Reshaping a nanobody against the small subunit of nitrite reductase

The target, the small subunit of a gammaproteobacterial NAD(P)H nitrite reductase: MNSKVHLDNMNSAGWQDVCATDDVMPGTGVAARIQGIQVALFHTEDGFFAIANHDPFSDANVLSRGILGDISGKLVVASPVYKQHFCLHTGICLEDMTVALPTWPVTVRDGRVLVSHQARLV

The starting nanobody: QVQLQESGGGLVQAGGSLRLSCAASEHISSFFVLGWFRQAPGKEREFVAAILVAYGITYYADSVKGRFTISRDNAKRTQYLQMSSLKPEDTAVYYCAATTKGAHLTRPGSFDYWGQGTQVTVSS

This is the structural model for those sequences.
Amino acid sequence: MNSKVHLDNMNSAGWQDVCATDDVMPGTGVAARIQGIQVALFHTEDGFFAIANHDPFSDANVLSRGILGDISGKLVVASPVYKQHFCLHTGICLEDMTVALPTWPVTVRDGRVLVSHQARLV
Amino acid sequence: QVQLQESGGGLVQAGGSLRLSCAASEHISSFFVLGWFRQAPGKEREFVAAILVAYGITYYADSVKGRFTISRDNAKRTQYLQMSSLKPEDTAVYYCAATTKGAHLTRPGSFDYWGQGTQVTVSS
Repeated sequence: MNSKVHLDNMNSAGWQDVCATDDVMPGTGVAARIQGIQVALFHTEDGFFAIANHDPFSDANVLSRGILGDISGKLVVASPVYKQHFCLHTGICLEDMTVALPTWPVTVRDGRVLVSHQARLV
Repeated sequence: QVQLQESGGGLVQAGGSLRLSCAASEHISSFFVLGWFRQAPGKEREFVAAILVAYGITYYADSVKGRFTISRDNAKRTQYLQMSSLKPEDTAVYYCAATTKGAHLTRPGSFDYWGQGTQVTVSS
């Protein structure tokens, strides 16, 4: 199966082909639209992570411009506005655990970054 | 368009129990947060309970902890609020709510979808 047919099969199985792995510099993020929702996609040394781009503290779509970091072993992004930290695995705010963001599964196939159409399920 | 409909309200004596249901027009896995709020006459709508759907993590207002349990049926379009040890102070219209976005889970303004409400009246 060639790469185009394989990627088309992944899209029909609920995955969106967003970009090439090289389109996102390590340590940075970009905004993408997944089924009408703006999502921040980050390239980390542990792979790619996707979280809602909307920051509920500032009410703005800014998290793709946030600073990646590690706090007590948790991979986080800090909002560029008020600096709250969101865990990239869970979406939960470290400073206020009653604030949370959805996350999306991400996988890499054939040099392409694929993001699930649906936010992470239990 | 998402629609939510509560049921199960009614009149109950203090110390009694009720189970509220919230039927959604969408599968509940489509939502990031499901919640319950209530509003008594002359008061603002207040947080009761919420669940982060993906993780099953639950949150409760201090006034209901240990007495109320939020749950959902992953195979159905329904969430539940089991209320036990009811007090007259629990008398209110109860609303189910949902959002697909990041949320302040205890704030009504974070929720995009609301039911019409169901009356719960607890007599002494």

The site comprises target loops carrying Pro56, Phe57, His89, Thr90, Ile92 and Met97 through Pro102, plus the tail from Arg120 to Val122. Numbering is sequential along each chain, not an antibody scheme. All structures and effects come from computation, not experiment. Each step mutates the nanobody and is compared with the current lead, initially the starting sequence.

What happens with Phe32 to Tyr in CDR1, Leu52 to Ile in CDR2 and Thr100 to Ser in CDR3?

Prediction: The variant is expected to bind far worse, with no reliable pose. Phe32 normally rests on target Ala100, Leu101 and Pro102, and Leu52 on Ile92 and Ala100, while Thr100 only grazes Pro102. An added hydroxyl or shifted branch may spoil this nonpolar fit, but the mutations cannot be separated.

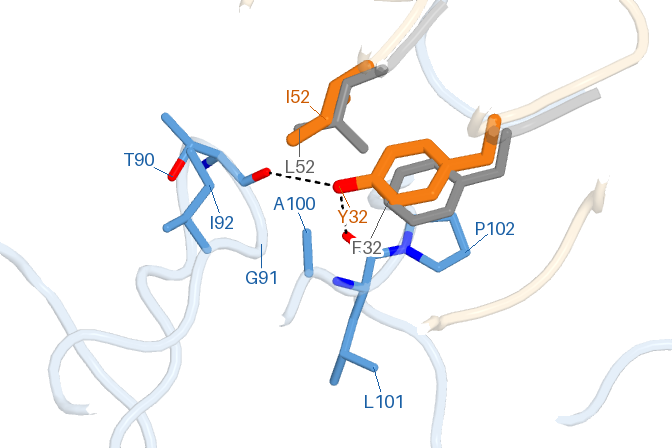
Phe32 to Tyr and Leu52 to Ile near target Ile92 and Ala100 to Pro102, with old side chains gray, new ones orange and target residues blue. In every panel, a dashed line is a polar contact in that particular model; the text goes by what most predictions agree on, which may be fewer bonds.

What does Tyr55 to Ile do in CDR2?

Prediction: It is computed to be harmless, but no improvement. Tyrosine hydrogen-bonds to target Thr103 and the backbone of His89 and Thr90. Isoleucine keeps only the packing on Thr90, so those bonds seem dispensable. The lead stays.

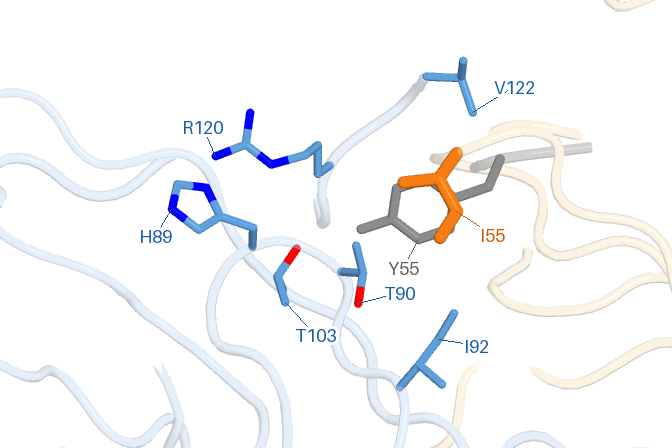
Tyr55 to Ile beside target His89, Thr90 and Thr103.

How does Leu105 to Tyr fare in CDR3?

Prediction: The calculation strongly disfavors it and finds no dependable pose. Leu105 lies against target Thr98, and their backbones hydrogen-bond. A bulky ring may prevent that close approach.

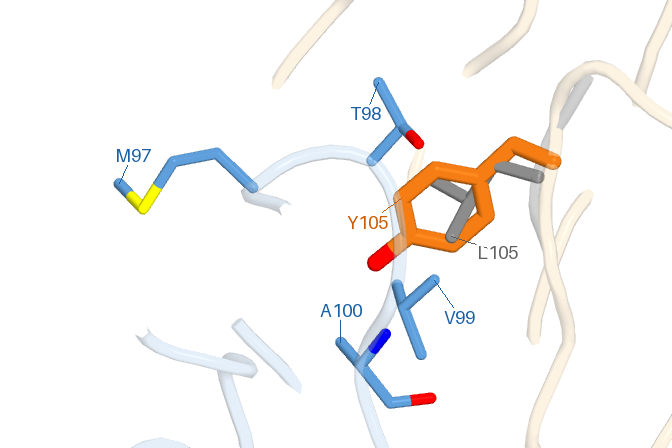
Leu105 to Tyr near target Met97 to Ala100.

What about Val53 to Gly in CDR2, with His104 to Phe and Phe111 to Tyr in CDR3?

Prediction: Predicted affinity increases, and all three enter the current lead. Phe104 gives up histidine's hydrogen bond to the backbone of target Pro56 but still covers Pro56, Phe57 and Val99, a greasy patch that plausibly suits it. Gly53 skims the target's tail, and position 111 makes no lasting contact. Binder Arg72 now meets Val122, while Ala54 leaves Leu121. No single mutation can be credited.

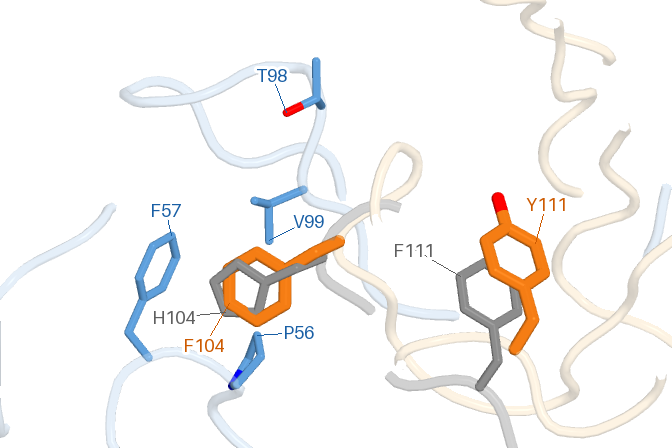
His104 to Phe and Phe111 to Tyr, shown with target Pro56, Phe57 and Val99.

What follows from Gly102 to Val, Ala103 to Phe and Thr106 to Val in CDR3?

Prediction: Modelled affinity drops sharply, and no credible pose emerges. In the lead, Gly102 brushes target Ala100, Ala103 bonds to it backbone to backbone, and Thr106 rests on Thr98. Extra bulk may crowd this closely fitted loop.

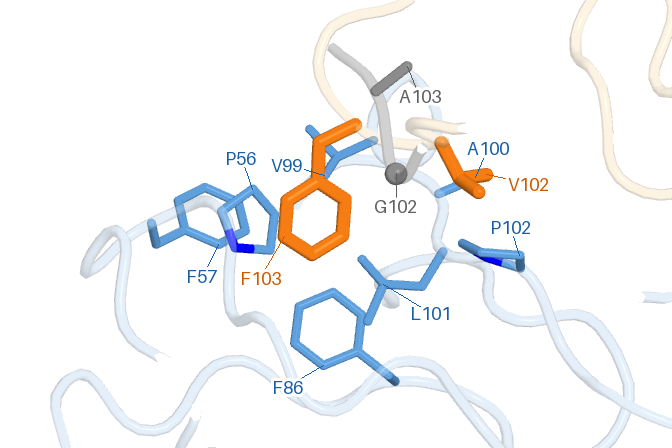
Ala103 to Phe and Gly102 to Val, laid onto the earlier pose near target Pro56, Phe57 and Val99 to Pro102.

How do Leu52 to Phe, Gly53 to Thr and Phe104 to Tyr work together?

Prediction: The set is predicted to be very harmful, leaving the pose uncertain. It enlarges the residue lying on target Ile92 and Ala100, adds a branched side chain near the tail, and brings a hydroxyl to the Pro56 and Phe57 patch. Any of these could be responsible.

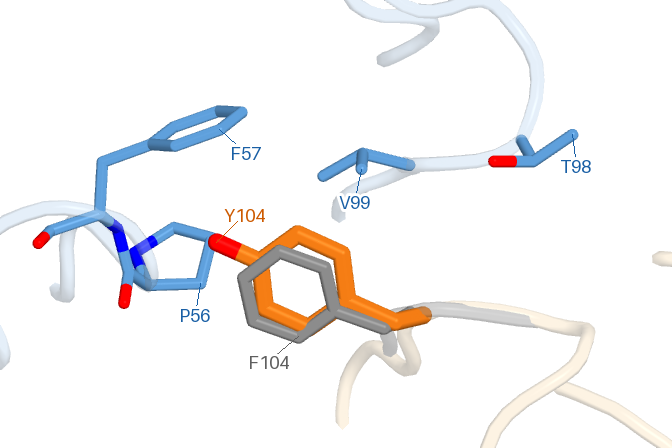
Phe104 to Tyr, laid onto the earlier pose by target Pro56, Phe57 and Val99.

What comes of Tyr55 to His?

Prediction: This variant is predicted to bind better and becomes the current lead. In the preceding lead, tyrosine touches target His89 and Thr90 and bonds to the His89 backbone. Histidine retains just the Thr90 packing, as isoleucine did, so the contacts do not explain the gain.

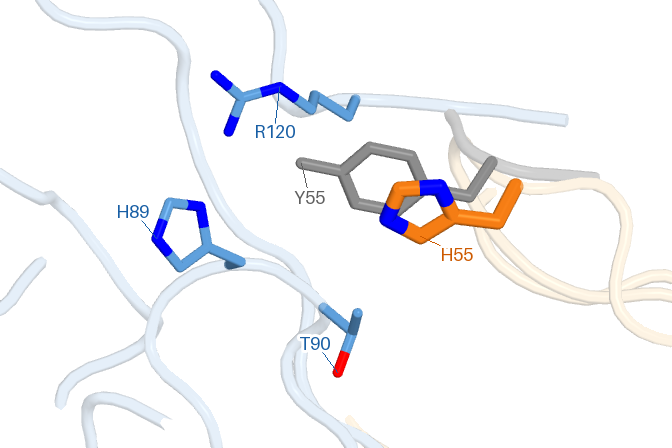
Tyr55 to His beside target His89 and Thr90.

What is the effect of Ala54 to Val in CDR2?

Prediction: Computed affinity is essentially unchanged, and the lead keeps alanine. Packing on target Arg120 gives way to a backbone hydrogen bond with Leu121, apparently an even trade.

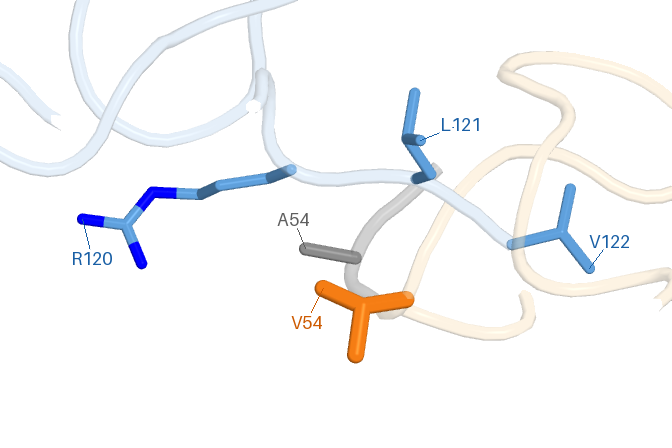
Ala54 to Val beside target Arg120 to Val122.

What does Ala103 to Phe do alone?

Prediction: It is strongly disfavored by the calculation. The backbone bond to target Ala100 survives, and the ring reaches His54, Pro56 and Leu101. More contact need not mean a better fit, and the ring may be too large for this spot.

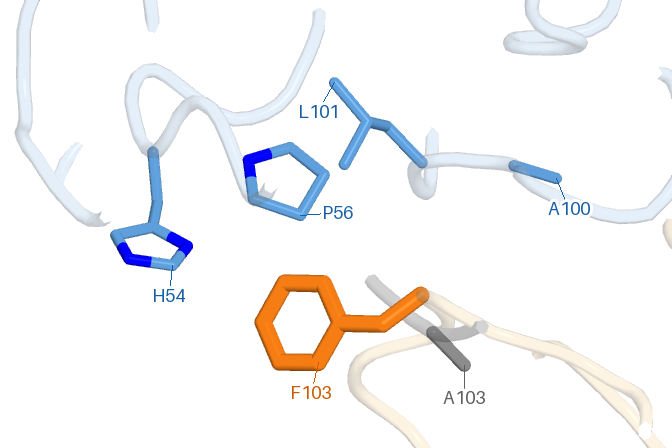
Ala103 to Phe among target His54, Pro56, Ala100 and Leu101.

How about Ile51 to Lys and Leu52 to Asn in CDR2, with Gly102 to Asn?

Prediction: Binding is predicted to be much worse. Asn102 goes beyond glycine's glancing contacts, hydrogen-bonding to target His54 and packing on Pro56 and Leu101. However, Asn52 loses Ile92 and scarcely reaches Ala100, and binder Arg72 leaves Val122. Position 51 stays outside the interface. Lost hydrophobic packing is one plausible cause.

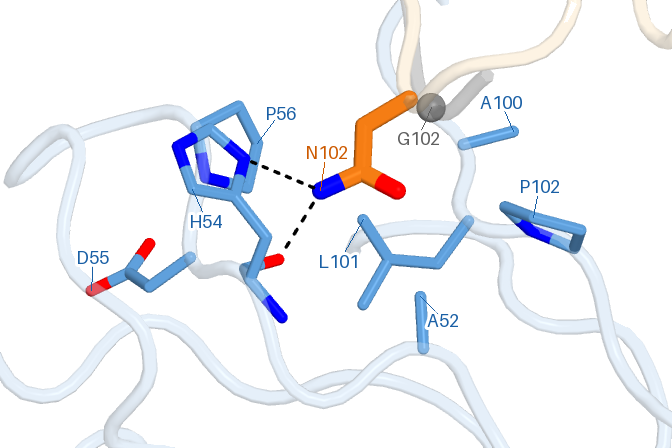
Gly102 to Asn near target His54, Pro56 and Leu101.

What happens when Ile28 to Thr and Val33 to Ala in CDR1 accompany Ala54 to Val?

Prediction: Predicted affinity increases greatly, and all three are carried forward. Val54 spans target Arg120, Leu121 and Val122, where alanine met only Arg120. Binder Ser30 gains contact with Val122, and Ala103 with Pro56. Neither Thr28 nor Ala33 steadily touches the target, though Val33 grazed Val122. Since Val54 alone was neutral, one or both CDR1 mutations probably help the loops settle against the tail.

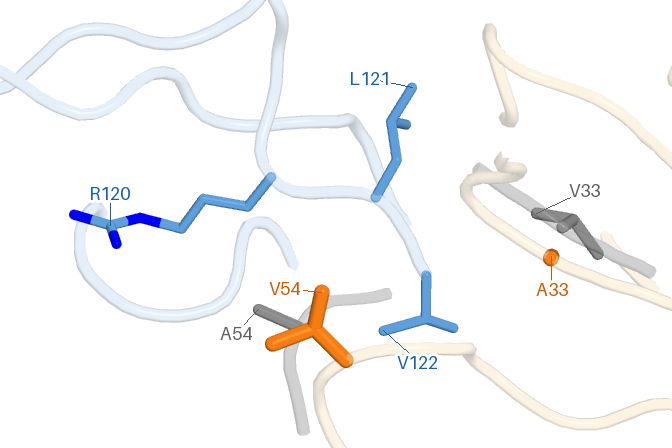
Ala54 to Val and Val33 to Ala near target Arg120 to Val122.

What if Gly53 to Val restores the original residue?

Prediction: The reversal is computed to be very harmful. Glycine's faint contact with target Val122 disappears, binder Ser30 loses Leu121 and Val122, and Phe31 loses its backbone bond to Val122. Glycine's small size or flexibility seems to let CDR1 engage the tail.

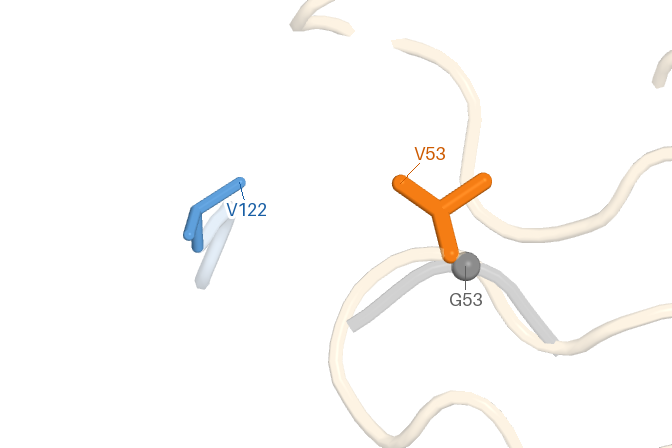
Gly53 to Val near target Val122.

How do Gly53 to Thr, Thr100 to Ile and Leu105 to Phe fare?

Prediction: The calculation heavily disfavors them and yields no trustworthy pose. Thr100 only skirts target Pro102 and Leu121 in the lead. The other mutations, a branched residue at 53 and a ring beside target Thr98, resemble ones already costly alone, so either might suffice.

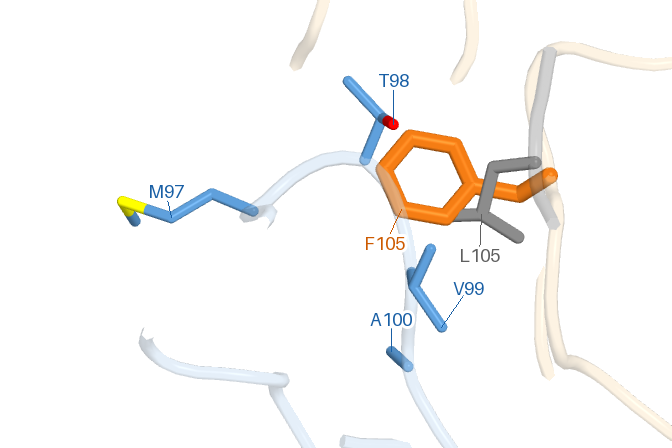
Leu105 to Phe near target Met97 to Ala100.

What results from His55 to Thr, Tyr59 to Ile in CDR2 and Phe104 to Val?

Prediction: Modelled affinity decreases. Thr55 still touches target Thr90 but lacks the bond to its backbone that histidine makes in the current lead. Ile59 keeps Thr98 but loses both packing and a hydrogen bond with Met97. Val104 holds only Val99, abandoning Pro56 and Phe57. Binder Ile57 gains Ile92, while Val54 loses Val122. The smaller side chains appear to lack reach.

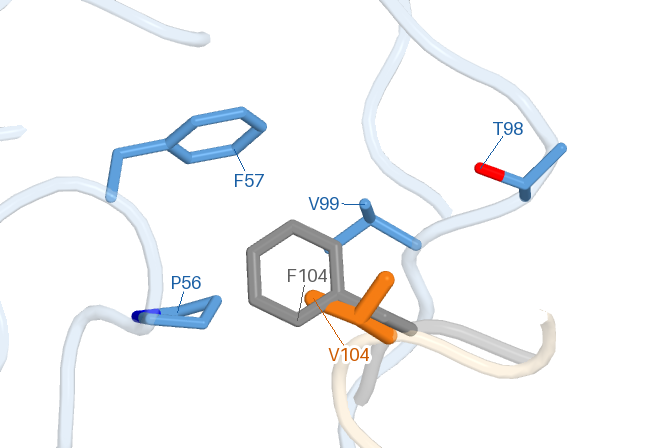
Phe104 to Val by target Pro56, Phe57 and Val99.

What about Phe31 to Ile in CDR1, with Ala103 to Phe and Phe104 to Tyr?

Prediction: This design is expected to bind far worse. Ile31 preserves the backbone bond to target Val122, but binder Ser30 leaves the tail. Tyr104 bonds to the Pro56 backbone and loses Phe57. Phe103 again presses on His54, Pro56 and Leu101, and given its earlier cost alone, it could explain the decline.

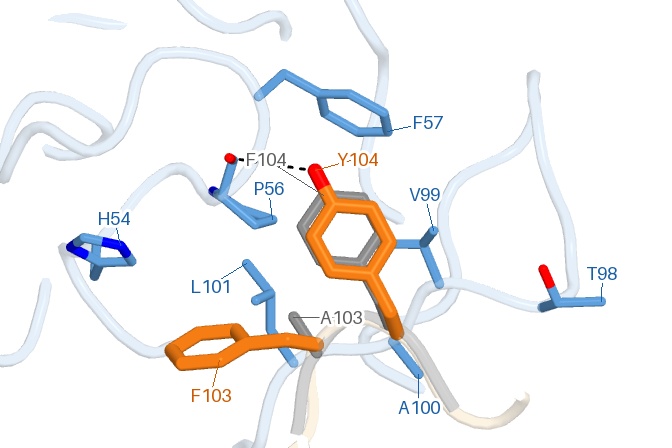
Ala103 to Phe and Phe104 to Tyr near target His54, Pro56, Phe57 and Leu101.

What does Ala103 to Leu do?

Prediction: Computed affinity falls steeply. Leucine keeps the backbone bond to target Ala100 but loses alanine's packing on Pro56. Together with the phenylalanine result, this suggests little room here.

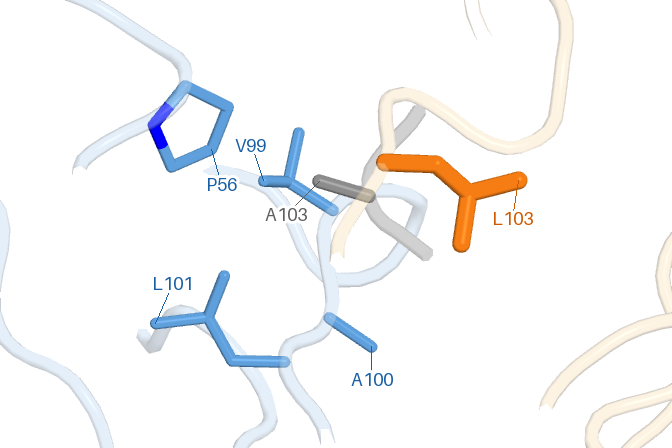
Ala103 to Leu near target Pro56 and Ala100.

The best design overall carries Thr28, Ala33, Gly53, Val54, His55, Phe104 and Tyr111. It has a confidently modelled interface and is predicted to bind far better than the start.

Its sequence: QVQLQESGGGLVQAGGSLRLSCAASEHTSSFFALGWFRQAPGKEREFVAAILGVHGITYYADSVKGRFTISRDNAKRTQYLQMSSLKPEDTAVYYCAATTKGAFLTRPGSYDYWGQGTQVTVSS

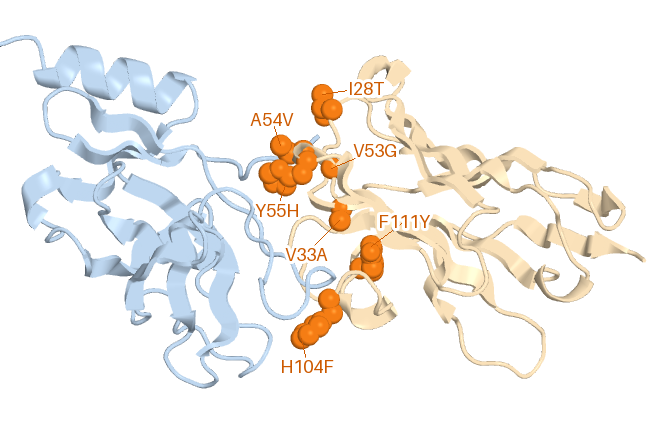
The final complex, with the target pale blue, the nanobody pale orange and side chains differing from the start as orange spheres.

For this target, the predictions favor a CDR3 fitted closely along target Thr98 to Ala100, with backbone bonds from a small Ala103 and from Leu105. Phe104 covers target Pro56, Phe57 and Val99, although its contribution is never isolated. Nonpolar Phe32 and Leu52 flank target Ala100, Tyr59 reaches Met97, and compact, polar His55 suits Thr90. The target's tail is held by binder Ser30, Phe31, Val54 and framework Asn74, apparently enabled by Gly53 and aided by Thr28, Ala33 or both.

The calculations argue against bulk at binder position 103, aromatic rings at 105 and branched residues at 53. Replacing Leu52 or Gly102 also fares poorly, though only in combinations. A close fit seems to matter more here than added hydrogen bonds or larger side chains.